# Designing a minibinder against a Cap12/Pycsar TIR domain protein

The target is a CD-NTase-associated protein 12/Pycsar effector protein containing a TIR domain, and the sequence used here may represent only one domain of it. Its binding site is largely helical and combines two surfaces: an N-terminal region of acidic and aromatic residues, and a mostly hydrophobic patch, bordered by loops, nearer the C-terminus.

Target sequence: MSIEFLETDFDKVSYLANVLTARATGMASDSSEYEALRKDLLSNPAIAPHLPSLVRQHRNLDSFWGFIQPKFPTYAERRTYLSEQFTHLLDALEFGTSIQSASAAPIPSTTAPHLSNPAPQQTPATRNKRKVFVVHGRDNEAKQEVSRFIESLGLEAIILHEQASSGMTIIEKIEHYSNDADFALVLYTACDKGRGAYETKVPARDRARQNVVFEHGYLMAKLGRENVCSLVKGKIETPNDISGVVYVPLDDFGAWKNEVARELKACGYSIGSIL

The starting binder has 66 residues and three helices: QSAPEYLLEAFRWAVREGGLSYDEALAQFRIFKRVFPADRESRRVRSEMLVLLKQAELRDEEARRQ

Backbone model:
């Protein structure tokens, strides 16, 4: 069983907590993963002194179950206990703060829990409300139509192409043009690859759809949900789990143009009348 | 919803419904870690993404054995 996806000590400790929580709450869990992670983390001198004692005490998930099940009768109590046991170590690993030694006398903090406000003051970049990200798949007709509309408003479309590779290229491009645009259009179109279902390139078709969804989520995180507009060409299954997202049909009569223009104005773009 | 939650929802769909490969899921997870390196909410989201990444690995291993 591979644990190679666990690239950092934070990921290792987080996954260890996940495996213990799964065992404690009747979810699928793999004792061989627990035992491998336990061995690895206990042999790490930077981590081992700070692991919850239950990790050292329980060599396998069956031993852990024998401890946790009678101690806490509800799944909620078990989740809370495990979260509390791992929180200090996970905070230290994520934020780089020193882990206080349990053997040292506690140094009482005379400082109340610090609300680290003010937030780091960022110098506002000059916003040029003239550029718009356009995320698209392989439908060049849809891309050209939307780009021509954006340009007809006097704006610049920054085209983010969906490639055979994952959406990571698009996200890297968005990061490269950081603060260059305040609004994004996400085009949901059918994958036009046309390969048979028996081809070994099934991921290429699925990637077009799942890549656009991931890029949509990234843009909402980066720009804010209100500054991202989704256009859907045809009958495409869209994720139901992304709450609050409104999908605008990319219709042949151009009603989407009025909706996009309204969203751009709400975002603060200066655009002319739409005729 | 918070900013990391949008990425989690998209990642979950990609892995479970969209057939995102393990290698691609790992690459997206690395991007998430770069974008949200120090956020208490991102810890929970990151933990859930690790579970999904494992699901993608197991699915891909099963496909290779067939």
């Amino acid at each position: 069983m591979s644990i190679e996806f666990l690239e950092t000590d934070f990921d290792k400790v987080s996954y260890l907590a996940n495996v213990l929580t799964a065992r404690a709450t009747g979810m699928a869990s793999d004792s061989s993963e627990y035992e491998a992670l336990r061995k690895d983390l206990l042999s790490n001198p930077a981590i081992a002194p700070h692991l919850p004692s239950l990790v050292r005490q329980h060599r396998n998930l069956d031993s852990f179950w024998g401890f946790i099940q009678p101690k806490f009768p509800t799944y909620a109590e078990r989740r809370t206990y495990l979260s509390e046991q791992f929180t200090h170590l996970l905070d230290a690993l994520e934020f780089g703060t020193s882990i206080q030694s349990a053997s040292a006398a506690p140094i009482p903090s005379t400082t109340a829990p610090h609300l680290s406000n003010p937030a780091p003051q960022q110098t506002p970049a000059t916003r040029n409300k003239r550029k718009v990200f356009v995320v698209h798949g392989r439908d060049n007709e849809a891309k050209q139509e939307v780009s021509r509309f954006i340009e007809s408003l006097g704006l610049e479309a920054i085209i983010l192409h969906e490639q055979a590779s994952s959406g990571m290229t698009i996200i890297e491009k968005i990061e490269h043009y950081s603060n260059d645009a305040d609004f994004a259009l996400v085009l949901y179109t059918a994958c036009d690859k046309g390969r048979g279902a028996y081809e070994t390139k099934v991921p290429a078709r699925d990637r077009a759809r799942q890549n656009v969804v991931f890029e949509h989520g990234y843009l909402m995180a980066k720009l804010g949900r209100e500054n991202v507009c989704s256009l859907v060409k045809g009958k495409i299954e869209t994720p139901n789990d992304i709450s609050g997202v409104v999908y605008v049909p990319l219709d042949d009569f151009g009603a989407w143009k009025n909706e996009v223009a309204r969203e751009l104005k709400a975002c603060g773009y200066s655009i002319g009348s739409i005729l | 919803q918070s900013a990391p939650e949008y990425l989690l929802e998209a990642f979950r769909w990609a892995v479970r419904e969209g057939g995102l490969s393990y290698d691609e899921a790992l690459a997206q997870f690395r991007i998430f870690k770069r974008v949200f390196p120090a956020d208490r909410e991102s810890r929970r989201v990151r933990s859930e993404m690790l579970v999904l990444l494992k699901q993608a690995e197991l699915r891909d291993e099963e496909a290779r054995r067939q």

Each design mutates the incumbent, meaning the best binder so far. All structures, and all gains, losses and neutral effects, are computational estimates rather than measurements.

(1) The first design mutates binder Lys33 to Arg, and binding is predicted to hold. On the second helix, the lysine forms salt bridges with target Glu7 and Asp11, and arginine reproduces them. Either positive side chain appears to suit this acidic pair. The starting binder remains the incumbent.

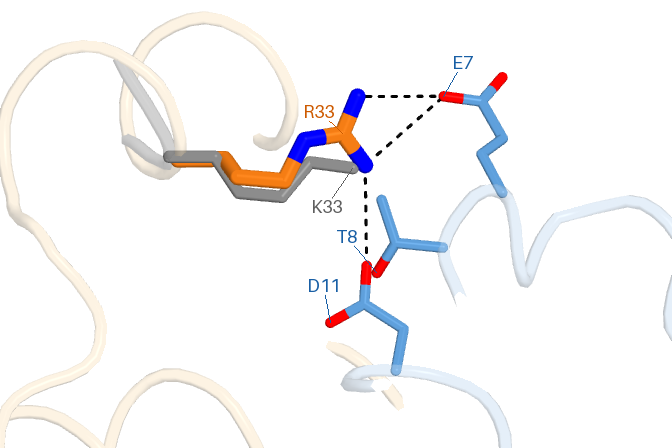
Binder Lys33 to Arg, with the old side chain in gray, the new in orange, and target Glu7, Thr8 and Asp11 in blue. Dashes in these pictures mark polar contacts in a single prediction; the text goes by what most predictions agree on, which may be fewer bonds.

(2) For Val35 to Ile together with Lys54 to Arg, the prediction is enhanced binding. On the second helix, isoleucine rests against target Tyr218 as valine does. On the third, arginine keeps the contact with target Phe5 and the salt bridge to Glu33, while trading a hydrogen bond to the Ser2 backbone for packing against Tyr15. Binder Phe29 loses contact with target Asp11. The flat guanidinium group may suit these aromatic surroundings, although this design cannot separate the mutations. Both are carried forward.

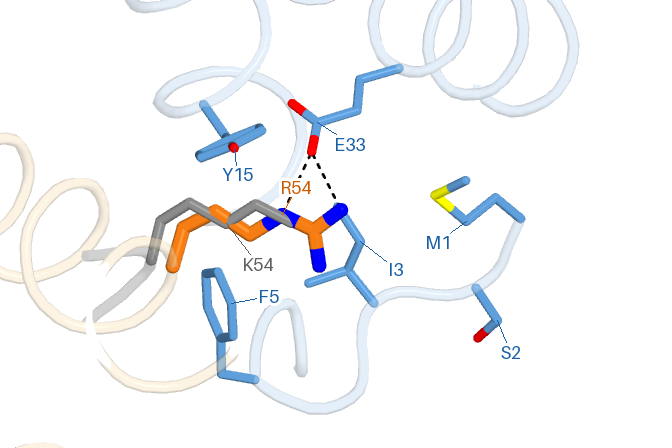
Binder Lys54 to Arg, with target residues including Ser2, Phe5, Tyr15 and Glu33.

(3) Leu50 to Glu is expected to give a poorer binder than the incumbent. The leucine, on the third helix, nestles among target Phe5, Leu6, Asp11 and Tyr15. The glutamate variant cannot be placed reliably, so its contacts are unknown. A negative charge would plausibly be unwelcome among hydrophobic groups and beside an aspartate. Leucine stays.

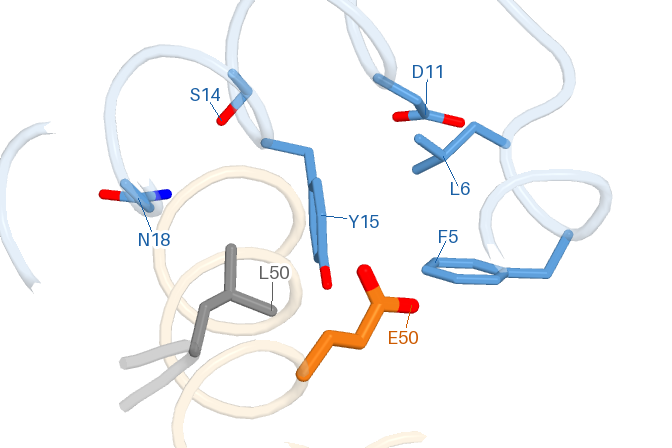
Binder Leu50 to Glu, with target residues including Phe5, Leu6, Asp11 and Tyr15.

(4) With Glu9 to Met and Leu50 to Asn, predicted binding deteriorates relative to the incumbent. Methionine preserves the first helix's contact with target Ile242, whereas asparagine keeps target Phe5 and Tyr15 but loses Leu6 and Asp11. The binder shifts, gaining a salt bridge to target Asp30 while losing those from its own Arg30 and Lys33 to target Glu7 and Asp11, respectively. Taken with the previous design, this suggests that polar residues suit binder position 50 poorly, though the methionine may contribute. Neither mutation is kept.

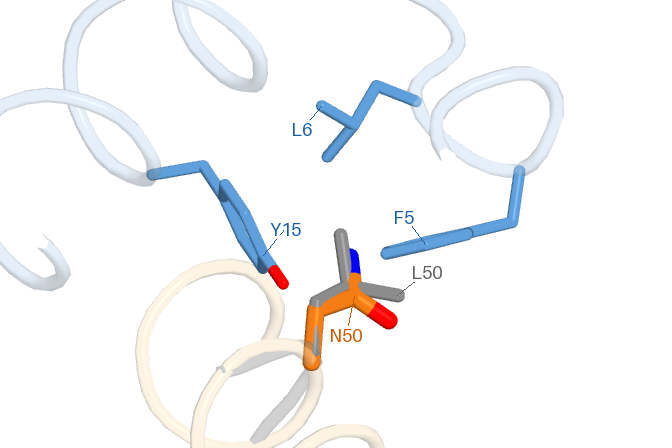
Binder Leu50 to Asn beside target Phe5, Leu6 and Tyr15, with the old binder superimposed on the new pose.

(5) The next mutation is Ala14 to Leu, and computed binding improves. On the first helix, alanine only grazes target Gln210, while leucine packs against Gln210, Val213 and Phe214. The larger side chain probably fills vacant space over a hydrophobic surface. Other contacts also appear, including a hydrogen bond from the backbone of binder Gly19 to target Gln210. This design becomes the incumbent.

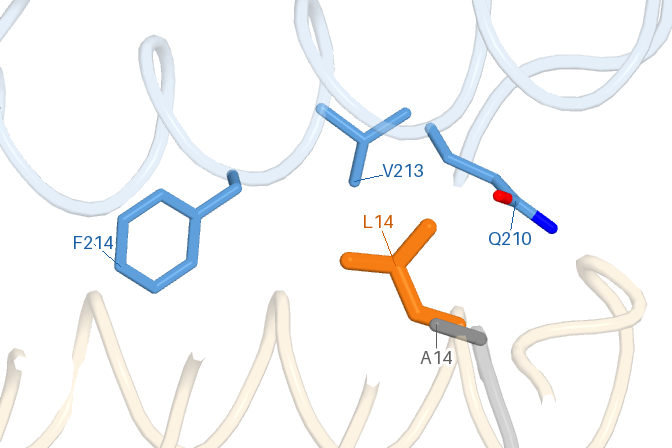
Binder Ala14 to Leu, with target Gln210, Val213 and Phe214.

(6) For Glu9 to Arg with Tyr22 to Asn, the prediction is reduced binding. Arginine still lies against target Ile242 and hydrogen-bonds to Ser243. On the second helix, however, the tyrosine's packing against target Phe5 disappears, and asparagine finds no lasting partner. Binder Arg54 also loses that phenylalanine. Lost aromatic packing is a reasonable explanation, but the mutations are not tested separately. Both are discarded.

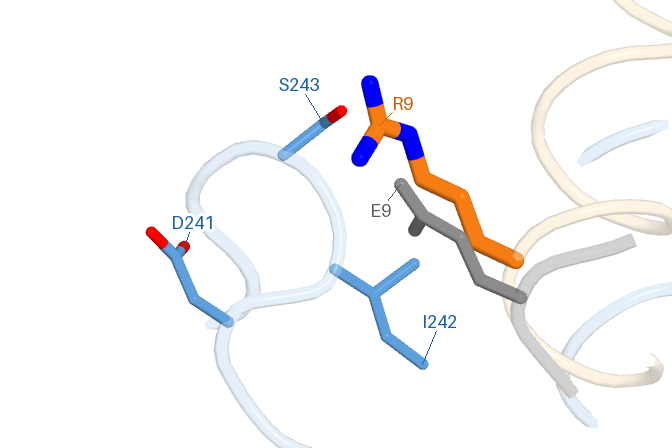
Binder Glu9 to Arg, with target Asp241, Ile242 and Ser243.

(7) Combining Tyr22 to Asn with Arg46 to Glu is expected to yield a weaker binder than the incumbent. Asparagine again gives up target Phe5, and only brushes Tyr198. On the third helix, the arginine lies against target Phe10 and pairs with Asp11, whereas glutamate makes no persistent contact, and the binder changes position. Repulsion from the aspartate may compound the loss of packing. The incumbent stands.

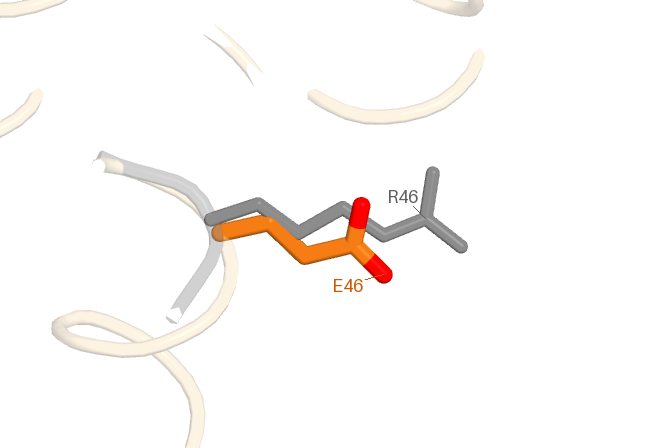
Binder Arg46 to Glu, with the old binder superimposed on the new pose and no target residue near enough to draw.

(8) When Lys33 to Arg is applied to the present incumbent, predicted binding persists essentially unchanged. The salt bridges to target Glu7 and Asp11 survive, and added packing against Glu7 brings no evident benefit. Charge again seems to matter more than shape, and lysine is retained.

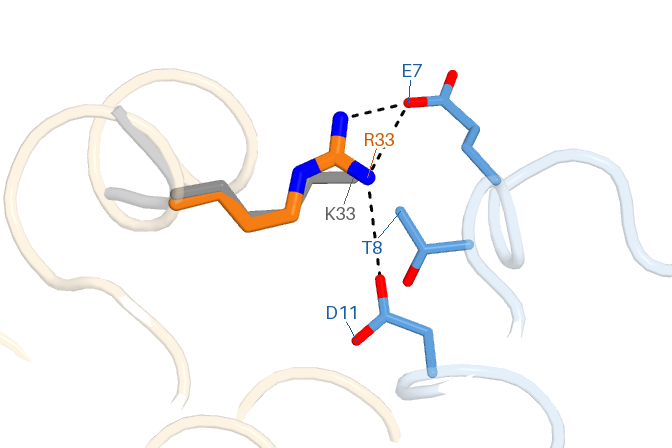
Binder Lys33 to Arg, with target Glu7, Thr8 and Asp11.

(9) This design pairs Ile31 to Leu with Leu53 to Pro, and modelled binding worsens. At position 31 on the second helix, leucine keeps target Gly167 and Phe214 and exchanges Met168 for Ile171. At binder position 53, the contact with target Phe5 is lost. Proline also lacks the amide hydrogen needed for helical hydrogen bonding and may distort the third helix, making it the likelier, though unproven, cause. Neither mutation is adopted.

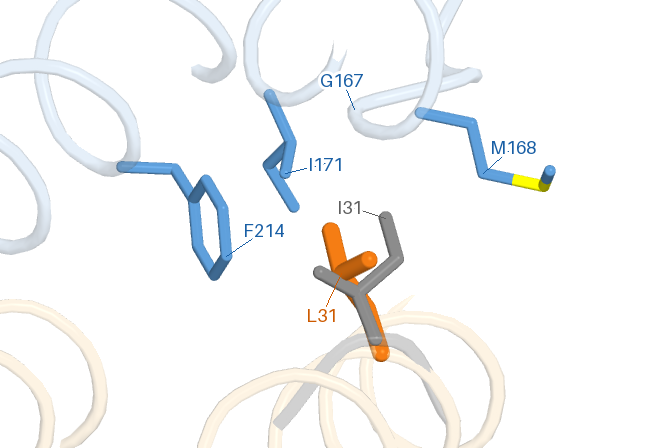
Binder Ile31 to Leu, with target Gly167, Met168, Ile171 and Phe214.

(10) For Arg46 to Ser alone, the prediction is weaker binding. Serine scarcely reaches target Asp11, and replaces neither the salt bridge to it nor the packing against target Phe10. Since no negative charge is introduced this time, the arginine appears valuable in itself, probably for both its reach and its charge. It stays in place.

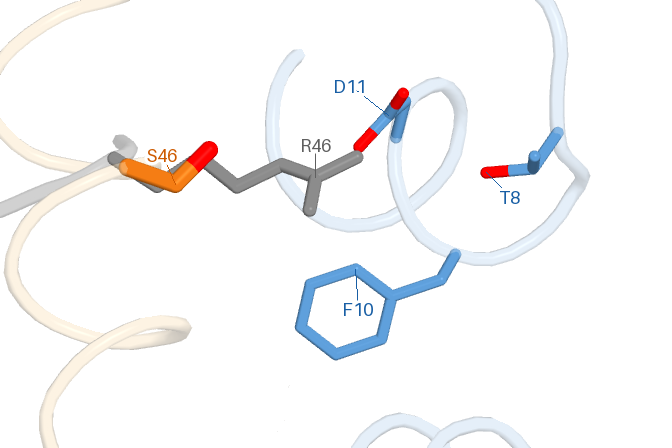
Binder Arg46 to Ser, with target Thr8, Phe10 and Asp11.

(11) Leu7 to Met is expected to give a better binder than the incumbent. From the first helix, both side chains contact target Phe214 and Tyr218, but methionine meets Ala221 in place of Gly217. Its flexible, unbranched chain may follow this hydrophobic surface more closely. Despite losses elsewhere, such as the contact of binder Trp13 with target Glu237, the mutation is carried forward.

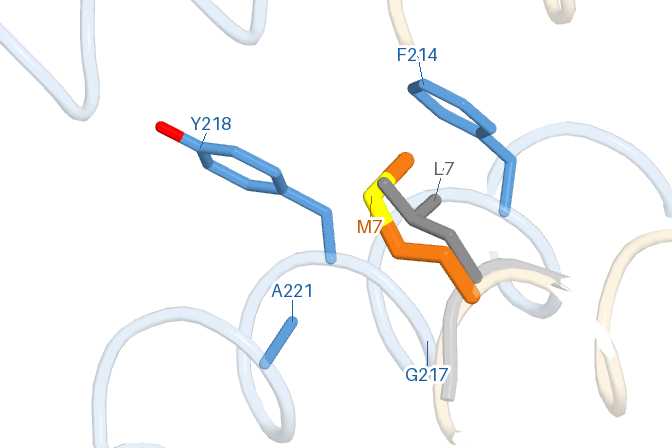
Binder Leu7 to Met, with target Phe214, Gly217, Tyr218 and Ala221.

(12) With Glu9 to Phe, predicted binding stays level with the incumbent. Phenylalanine keeps target Ile242 but forfeits the hydrogen bonds to Ser243, while binder Trp13 gains contact with target Glu237 and Thr238. Either those hydrogen bonds are worth little or new packing offsets them. Glutamate is retained.

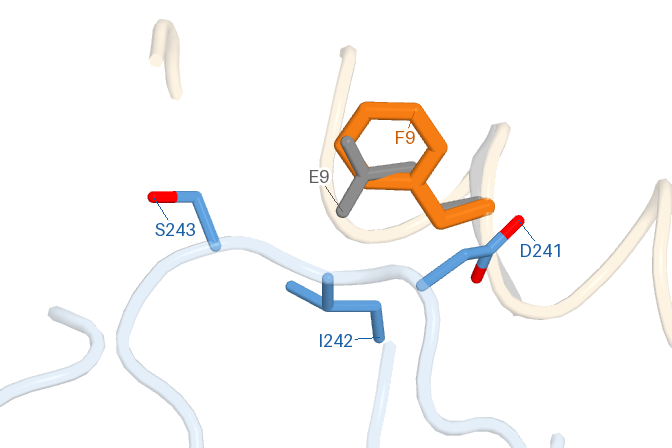
Binder Glu9 to Phe, with target Asp241, Ile242 and Ser243.

(13) Here the mutations are Ala10 to Thr and Phe36 to Tyr, and computed binding improves. On the first helix, threonine adds target Gly217 to alanine's contact with Val213. In the loop after the second helix, tyrosine only skims target Ala221, against which phenylalanine packs. Binder Tyr6 gains target Ile242 and binder Trp13 gains target Glu237 and Thr238, while binder Glu9 loses its hydrogen bonds to target Ser243. A closer fit of the first helix may explain the gain, but neither mutation can be credited alone. Both enter the incumbent.

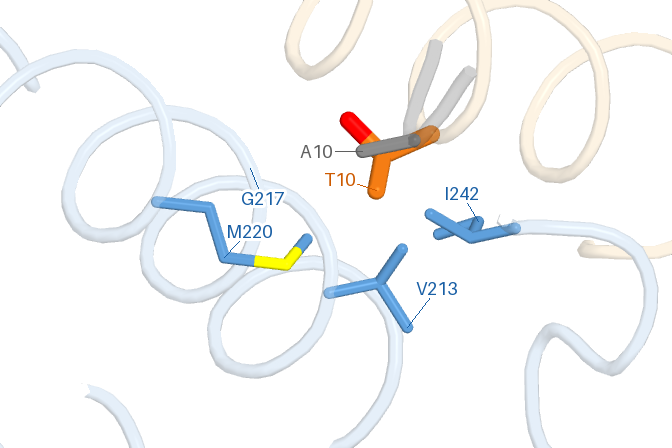
Binder Ala10 to Thr, with target Val213, Gly217, Met220 and Ile242.

(14) For Ala3 to Phe, the prediction is greatly reduced binding. Near the start of the first helix, alanine sits against target Ala221. Phenylalanine instead contacts target Val213, His216, Gly217, Met220 and Ile242 in a shifted complex, where binder Tyr6 loses target Met220 and Arg225 and binder Met7 loses target Tyr218. The ring is probably too large for the original position and makes its contacts at its neighbours' expense. Alanine stays.

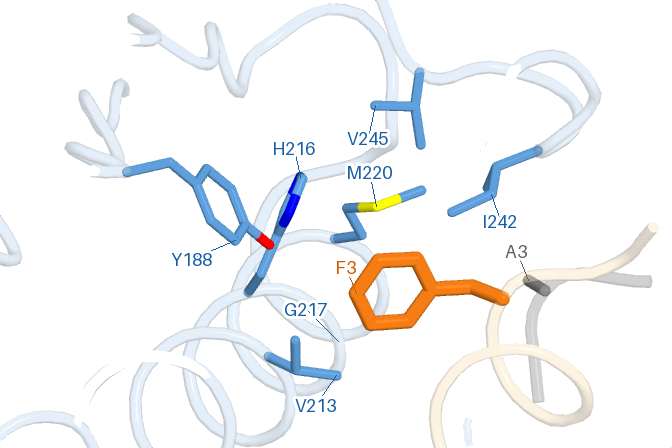
Binder Ala3 to Phe near target Val213, His216, Gly217, Met220 and Ile242, with the old binder superimposed on the new pose.

(15) Ile35 to Val is expected to bind on par with the incumbent. Both residues rest against target Tyr218, so the extra carbon seems unimportant. This reversal points to binder Arg54 as the source of the gain in design 2, although the surrounding sequence now differs. Isoleucine is retained.

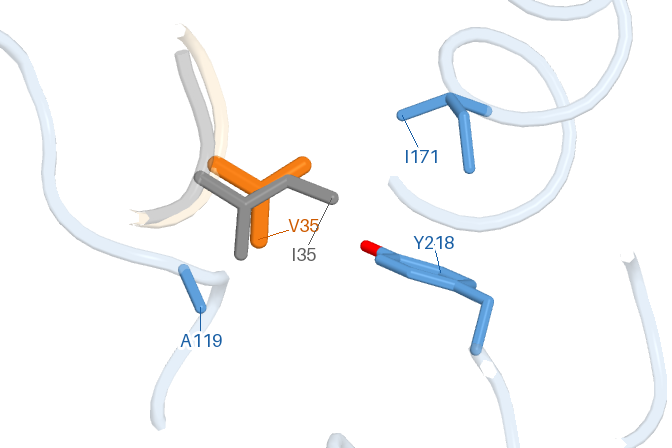
Binder Ile35 to Val, with target Ala119, Ile171 and Tyr218.

The best overall is design 13, which is predicted to bind far better than the starting binder and has a confidently modelled interface. It carries Leu7 to Met, Ala10 to Thr, Ala14 to Leu, Val35 to Ile, Phe36 to Tyr and Lys54 to Arg.

Final sequence: QSAPEYMLETFRWLVREGGLSYDEALAQFRIFKRIYPADRESRRVRSEMLVLLRQAELRDEEARRQ

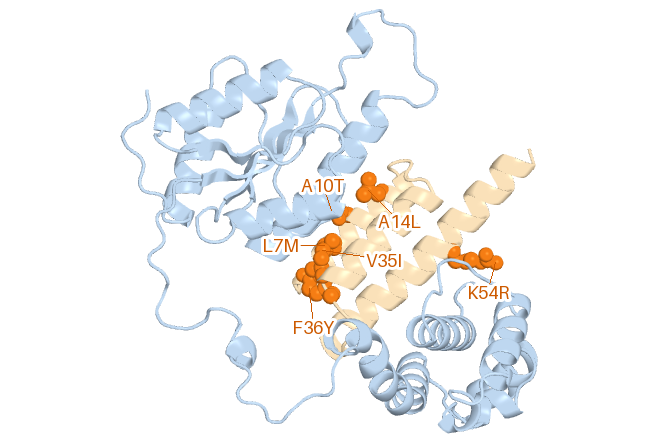
The final complex, with the target in pale blue, the binder in pale orange and side chains that differ from the start as orange spheres.

Against the target helix spanning Gln210 to Ala221, the predictions favor closely fitted side chains on the binder's first helix: a small residue at position 3, methionine at 7 and leucine at 14. Threonine at 10 is favored in combination with tyrosine at 36. Against the target's N-terminal region, they favor positive charges at binder positions 33 and 46, probably arginine at 54, and hydrophobic packing around target Phe5 from binder Leu50 and, less certainly, Tyr22 and Leu53. The binder tolerates glutamate or phenylalanine at 9, lysine or arginine at 33, and valine or isoleucine at 35. The predictions disfavor a bulky ring at 3, a short or acidic residue at 46, polar residues at 50 and, on the evidence of paired mutations only, asparagine at 22 and proline at 53.